Biochemist: The target is a MoaD/ThiS family protein from Alphaproteobacteria: MPRIRFTSNLARHLAAPELTAEGGTVREALDDALADEALLRSYVLDEQGRLRRHVTIFLDGAMITDRRGLSDAVTRDTEIYVLQALSGG

The starting design is a 70-residue minibinder: SKEERLAKIIKDFENQMKEFFDIMMKIIKKVIEEGKNAEERVEQIIKDFLGIFSEIIEDYAGKLEDVLNQ

The predicted pose of the binder on its target:
């Protein structure tokens, strides 16, 4: 299963430093991983399900190419980093 | 106080820069261990993170300016 790691500002309420998820795209993996993490989901995605402005995602060392659709492919060996820069407080 | 707000902004900046730098280095180390196209991949990782670092620096510079102008 793909592993998803979050920066500390996002992960402060997680029991572990990473989540695992199912899915073949970034969107599917995030939706699965965040299904029971409503507060964390709200920091990563807006009401329309789009990635928030100051959130960046890397897959296996490459920045994602589709920020709006989150359609980049993932596999069970993909490492996903979700980074939030603290710009607005 | 103004001094306390400035100190917090600086501490938050230091913490965020350290965390992001550590993440960049972890990603780079893994790419080097994999070996395939490592030089090109590391160069792109550094370019991507330089953009992120620039955003962080600009944002915190703005926060400091706001406090200093109050």
């Amino acid at each position: 299963m793909p592993r998803i790691r979050f920066t500390s500002n996002l992960a402060r309420h997680l029991a572990a430093p990473e989540l695992t998820a199912e899915g073949g795209t970034v969107r599917e993996a995030l939706d699965d991983a965040l299904a029971d993490e409503a507060l964390l989901r709200s920091y990563v995605l807006d009401e329309q399900g789009r990635l928030r402005r100051h959130v960046t995602i890397f897959l296996d060392g490459a920045m994602i190419t589709d920020r709006r659709g989150l359609s980049d492919a993932v596999t069970r060996d993909t490492e996903i980093y979700v980074l939030q820069a603290l710009s607005g407080g | 106080s103004k001094e306390e707000r400035l100190a917090k902004i600086i501490k938050d900046f230091e913490n965020q820069m350290k965390e992001f730098f550590d993440i960049m280095m972890k990603i780079i180390k893994k790419v080097i261990e994999e070996g395939k196209n490592a030089e090109e991949r590391v160069e792109q990782i550094i370019k991507d993170f330089l953009g992120i670092f620039s955003e962080i620096i600009e944002d915190y510079a703005g926060k400091l300016e706001d406090v200093l102008n109050q």

How does it sit?

Structural biologist: Two binder helices lie across the target's strands, around F58, Y81 and L83. The first also reaches the target's T7 and S8 loop, and both meet its tail, in the stretch from A85 to S87. All structures and outcomes here are computed predictions, with no experiment to confirm them.

Biochemist: Call the best design so far the template. The first mutant is F49I, in the second helix, where phenylalanine rests against target F58 and L83. What happens?

Structural biologist: Predicted affinity decreases sharply. The model cannot place the binder reliably, so I can only infer that the shorter, branched isoleucine fits this hydrophobic patch poorly.

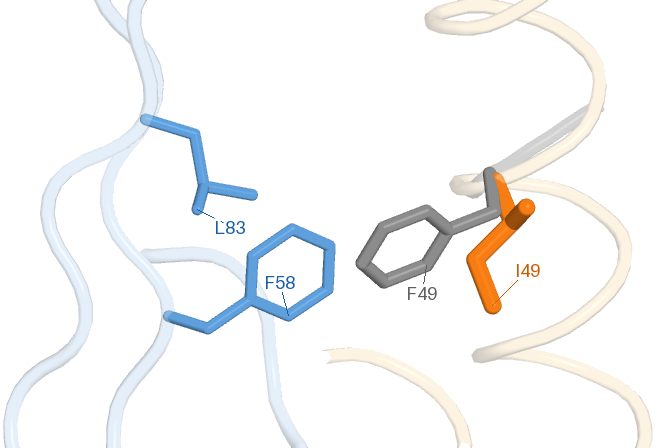
F49I beside target F58 and L83, with the old side chain gray, the new one orange and target residues blue. These views use one predicted model apiece and draw its polar contacts as dashes; only those that persist from model to model count as bonds in the text.

Biochemist: In the first helix, K30 forms a salt bridge with target E79 and lies near the positive target R3. What about K30P?

Structural biologist: It is predicted to be neutral. Proline makes no lasting contact, while binder I27 picks up target F58. The salt bridge seems dispensable, perhaps because nearby repulsion offsets it.

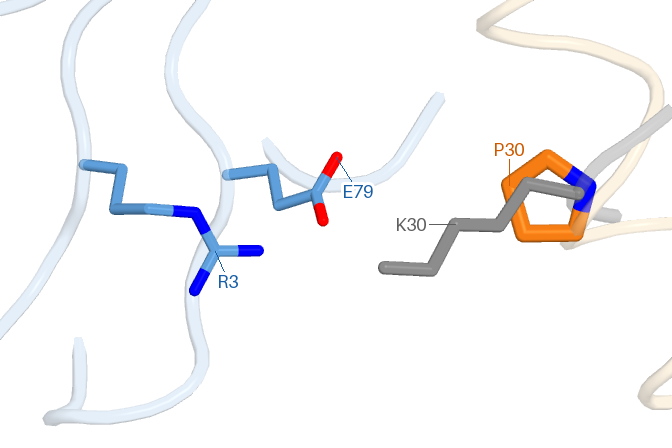
K30P with target R3 and E79.

Biochemist: F20, also in the first helix, touches target T7, L83 and Q84. How does F20N fare?

Structural biologist: It comes out behind in the prediction. Asparagine only grazes L83, although binder Q16 gains a hydrogen bond to target N9. Lost nonpolar packing is the likely cost.

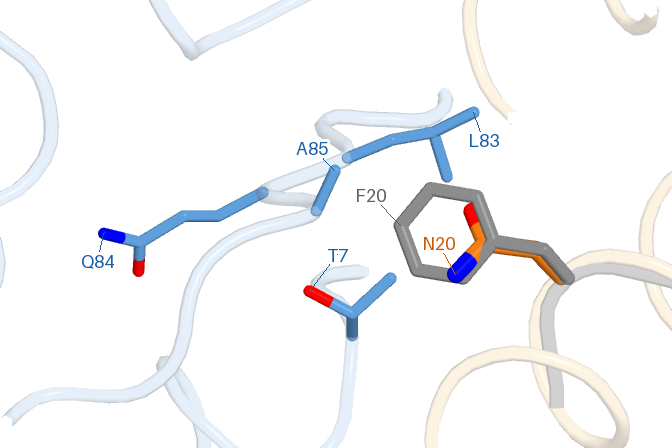
F20N with target T7, L83, Q84 and A85.

Biochemist: A turn away, Q16 hydrogen-bonds to the backbone of target Q84 and leans on target L86. And Q16W?

Structural biologist: That mutant is far less likely to bind, by the model. No dependable arrangement emerges to explain why, though tryptophan may be too bulky beside the target's tail.

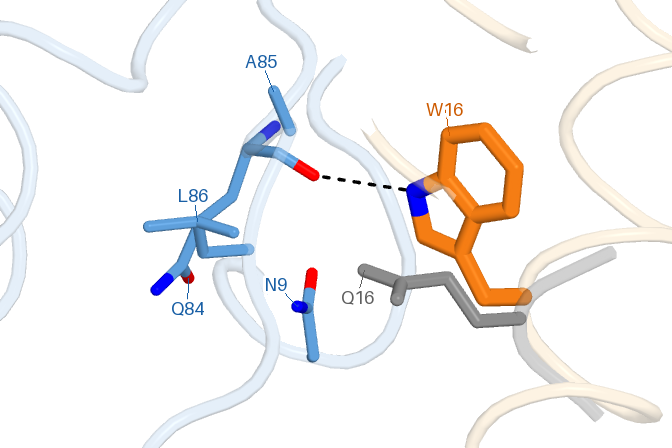
Q16W with target N9, Q84, A85 and L86.

Biochemist: Back to the ring against target T7, L83 and Q84: what does F20L do?

Structural biologist: Predicted affinity holds about level. Leucine keeps L83, and binder D59, Y60 and K63 gain contacts with target S87. A hydrophobic side chain on L83 may matter more than aromaticity.

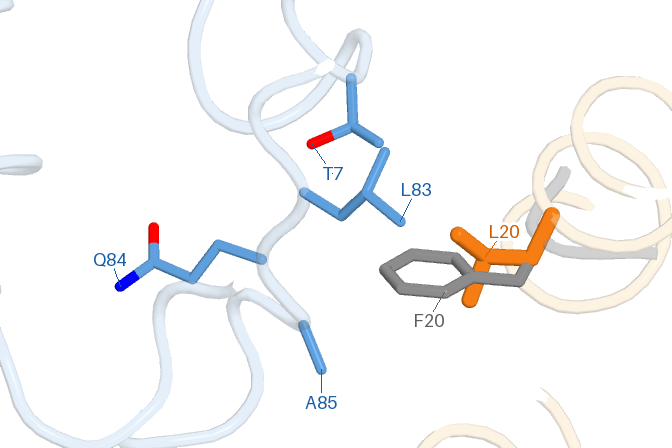
F20L with target T7, L83, Q84 and A85.

Biochemist: Q16V replaces the glutamine that meets target Q84 and L86. What is the result?

Structural biologist: There is no clear predicted change. Valine has no consistent partner, but other contacts appear, including binder F20 with target A85 and binder K63 with target S87. The glutamine's hydrogen bond looks expendable.

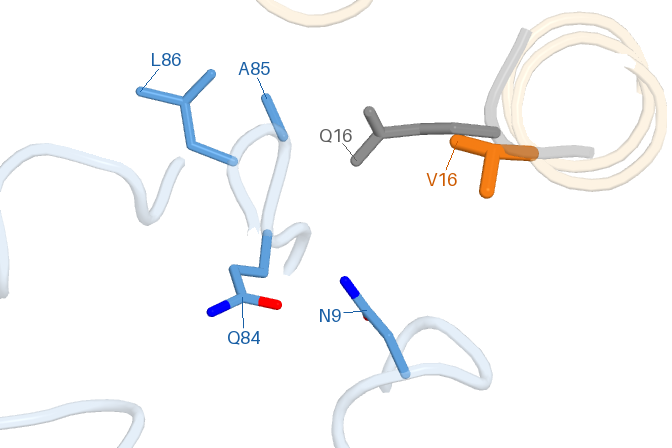
Q16V with target N9, Q84, A85 and L86.

Biochemist: E19, in the first helix, lies against target T7 and S8, hydrogen-bonding to the serine's backbone and side chain. What about E19Q?

Structural biologist: It is predicted to be deleterious. Glutamine keeps those contacts, so they don't explain it, though binder F20 loses target Q84. Possibly a charged carboxylate accepts the hydrogen bonds more strongly than an amide.

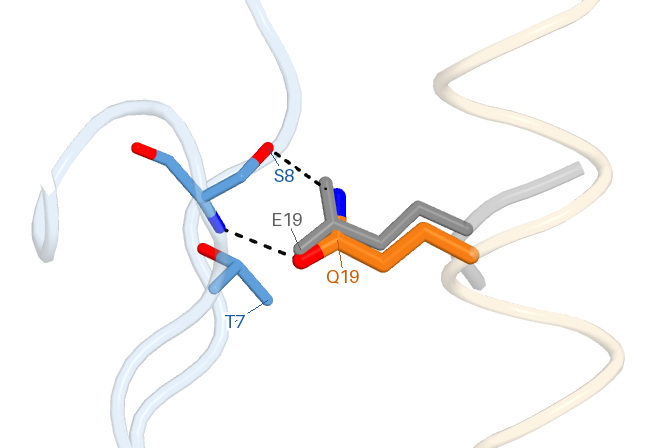
E19Q with target T7 and S8.

Biochemist: In the second helix, D59 touches target S87. How does D59I compare?

Structural biologist: It comes out about even in the prediction. Isoleucine meets target A85 and L86 instead, and binder E55 hydrogen-bonds to target H54. This looks like an exchange of comparable contacts.

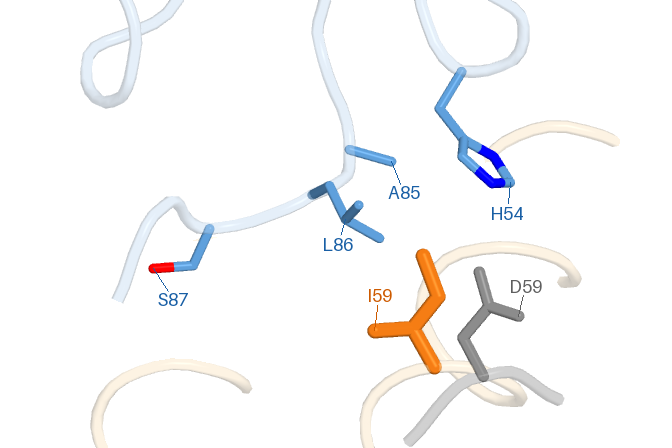
D59I with target H54, A85, L86 and S87.

Biochemist: On the same helix, D48 sits against target F58 and M63. And D48N?

Structural biologist: Predicted affinity decreases. Asparagine keeps both neighbors, while binder I52 loses target F58 and binder K30 gains a salt bridge to target D60. These mixed shifts give no clear explanation.

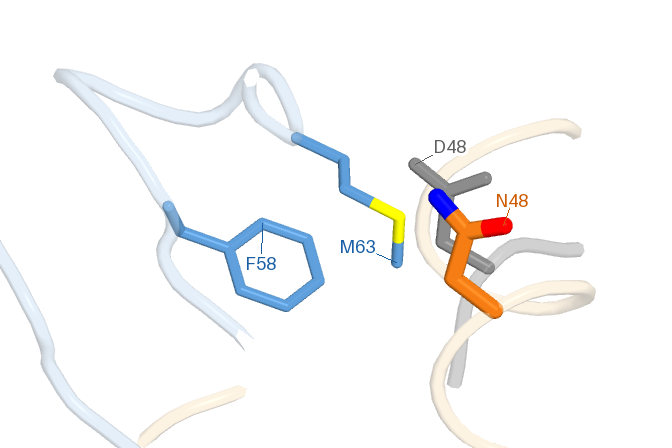
D48N with target F58 and M63.

Biochemist: Farther along, K63 just brushes target L86, S87 and G89. What does K63Q do?

Structural biologist: The replacement is predicted to be neutral. Glutamine settles against target G88, at a tip that is probably flexible and offers little to grip. The starting design remains the template.

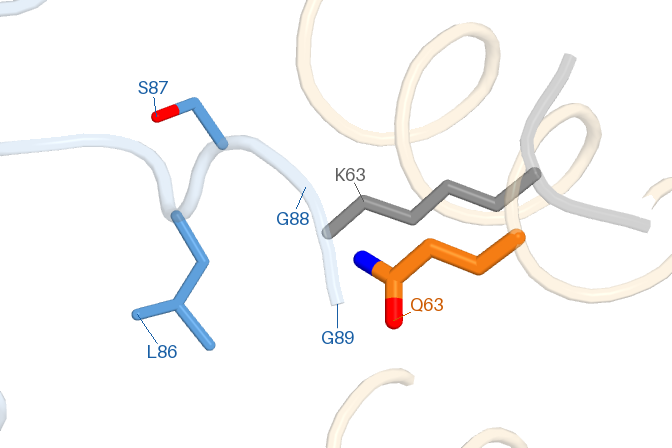
K63Q with target L86, S87, G88 and G89.

Biochemist: What about Q16M, at the glutamine that bonds to the target's Q84 backbone and touches its L86?

Structural biologist: This mutant comes out ahead in the prediction and becomes the template. Methionine gives up the hydrogen bond and lies along target A85 and L86. Binder E55 also gains target A85, and binder D59 and Y60 add contacts with target S87. A flexible, nonpolar chain plausibly reaches where valine cannot, without tryptophan's bulk.

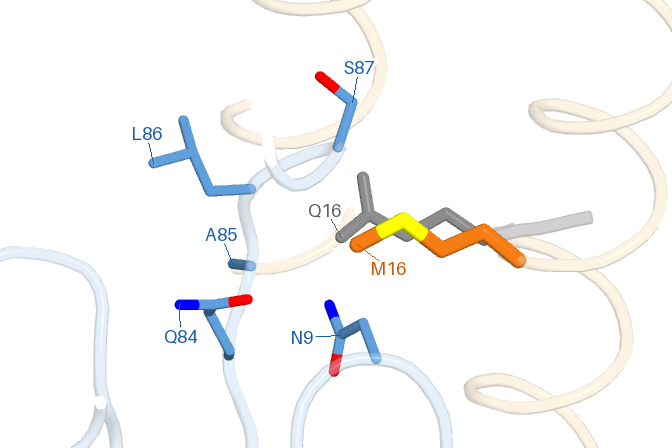
Q16M with target N9, Q84, A85, L86 and S87.

Biochemist: F20 now touches target T7, L83, Q84 and A85. How does F20H fare?

Structural biologist: It brings a large predicted loss. Histidine keeps T7 and L83 and hydrogen-bonds to the Q84 backbone, but loses A85, while binder K63 leaves target S87. The new bond apparently cannot pay for putting a polar ring on a hydrophobic surface.

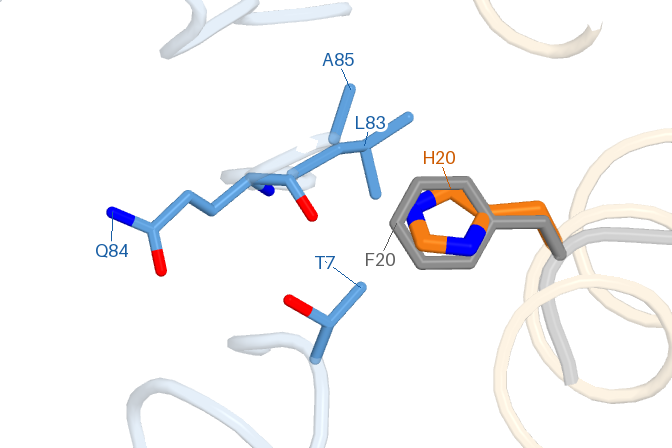
F20H with target T7, L83, Q84 and A85.

Biochemist: E55, in the second helix, rests on target A85. And E55I?

Structural biologist: Predicted affinity increases, so I55 joins M16 in the template. Isoleucine contacts target H54 as well as A85, and probably suits their ring and methyl group better than a charged side chain does.

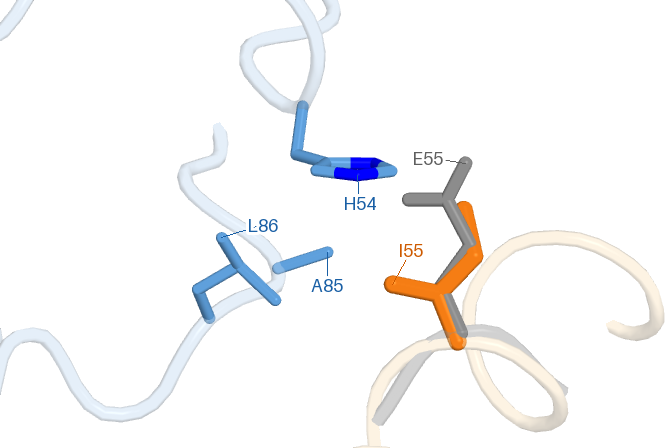
E55I with target H54, A85 and L86.

Biochemist: In the first helix, I27 meets target F58, G61 and Y81. What happens with I27F?

Structural biologist: The mutant is more likely to bind, by the model, and F27 is carried forward. It has the same partners, while binder K26 gains a hydrogen bond to target Y81 and binder I45 loses target G61. The longer side chain may better fill the space beside the glycine and the two aromatic rings.

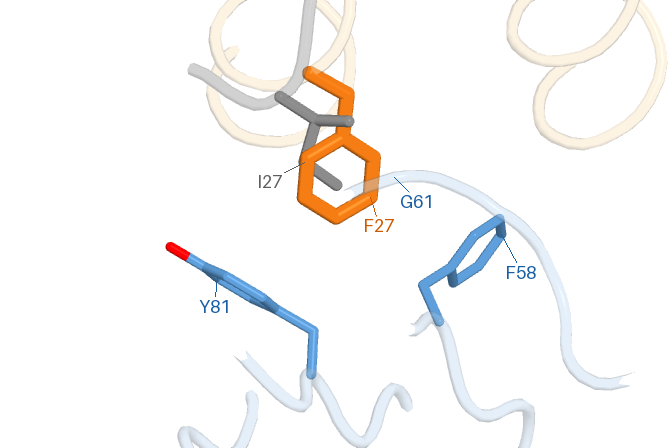
I27F with target F58, G61 and Y81.

Biochemist: I56, in the second helix, touches target A85. What about I56M?

Structural biologist: The prediction is essentially unchanged, and I56 stays. Methionine also meets A85, while binder M16 shifts from target L86 to S87. Either hydrophobic side chain seems adequate.

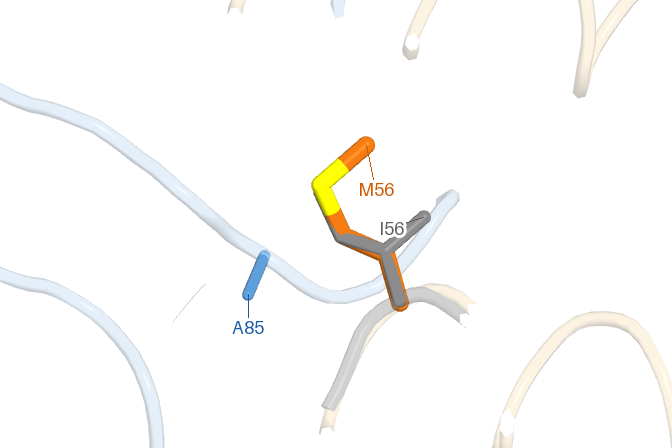
I56M with target A85.

Biochemist: F49 still lies against target F58 and L83. What does F49I do in this template?

Structural biologist: It falls far behind in the prediction. Isoleucine holds no regular contact, and binder F20 loses target T7, Q84 and A85, although binder M24 reaches target F58. This suggests that F49 also helps seat the neighboring helix.

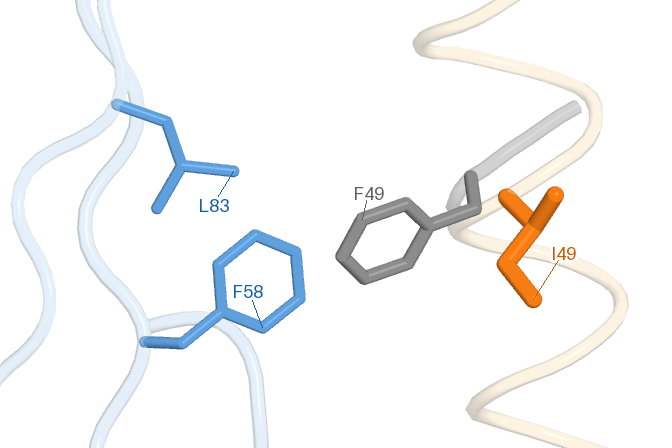
F49I with target F58 and L83.

Biochemist: And F20H in this template, where phenylalanine contacts target T7, L83, Q84 and A85?

Structural biologist: Again a predicted loss, though less severe. Histidine makes the same contacts as before, while binder M16 trades target L86 for N9 and binder K30 loses its salt bridge to target D60. As with asparagine, polarity is the likely problem.

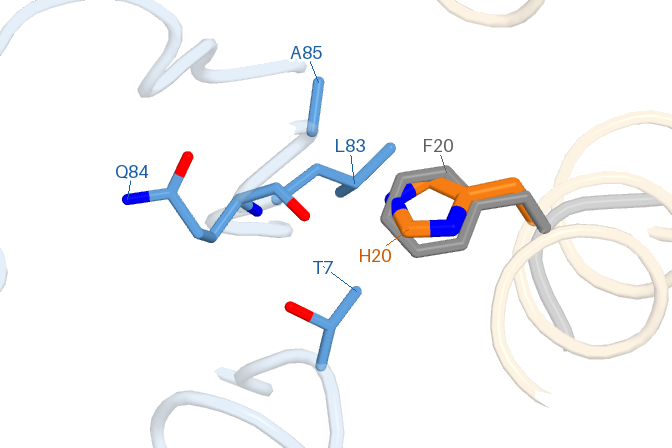
F20H with target T7, L83, Q84 and A85.

Biochemist: F27 sits among target F58, G61 and Y81. How does F27M compare?

Structural biologist: Predicted affinity stays about the same, and the template keeps F27. Methionine retains those partners, and binder I45 regains target G61. Nonpolar reach appears to count for more than a ring.

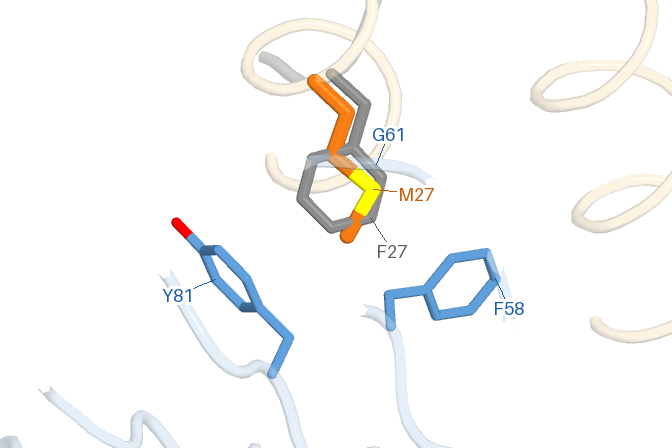
F27M with target F58, G61 and Y81.

Biochemist: What about F27N, at that same contact with target F58, G61 and Y81?

Structural biologist: It is predicted to be strongly deleterious. The model finds no trustworthy placement, leaving no contacts to interpret. Presumably a short, polar amide cannot cover this aromatic patch.

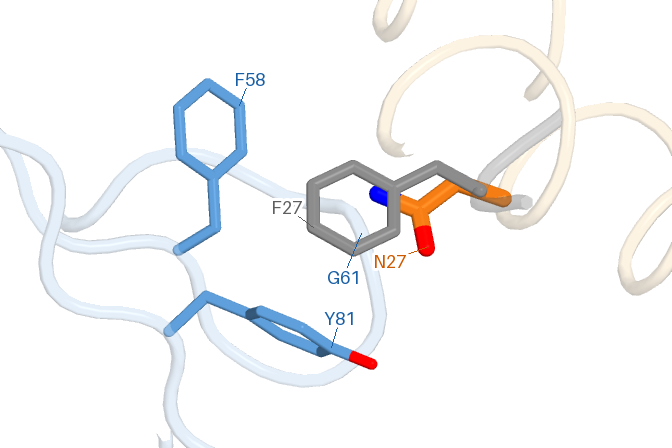
F27N with target F58, G61 and Y81.

Biochemist: Which design is best overall?

Structural biologist: The one carrying Q16M, I27F and E55I. It comes out far ahead of the start in the prediction, with a confidently modelled interface.

Its sequence is: SKEERLAKIIKDFENMMKEFFDIMMKFIKKVIEEGKNAEERVEQIIKDFLGIFSIIIEDYAGKLEDVLNQ

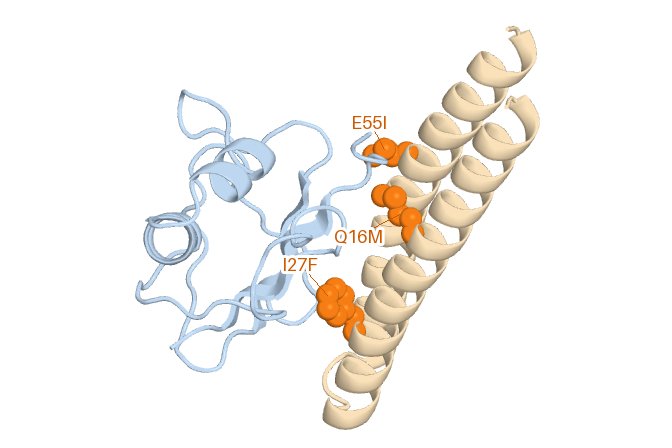
The whole final complex, with the target pale blue, the binder pale orange and the side chains changed by Q16M, I27F and E55I as orange spheres.

Biochemist: So what does this target want from a binder?

Structural biologist: The predictions favor hydrophobic cover over target F58, Y81 and L83. On the binder, that means phenylalanine at 49, phenylalanine or leucine at 20, and phenylalanine or methionine at 27. They also favor methionine at 16, along target A85 and L86, and isoleucine at 55, against target H54 and A85. Binder E19, which hydrogen-bonds to target S8, and binder D48 are both preferred to their amides, for less certain reasons.

Binder positions 30, 56, 59 and 63 each tolerate the one replacement tried. What the predictions disfavor is a polar side chain at 20 or 27, isoleucine in place of the ring at 49, and tryptophan at 16.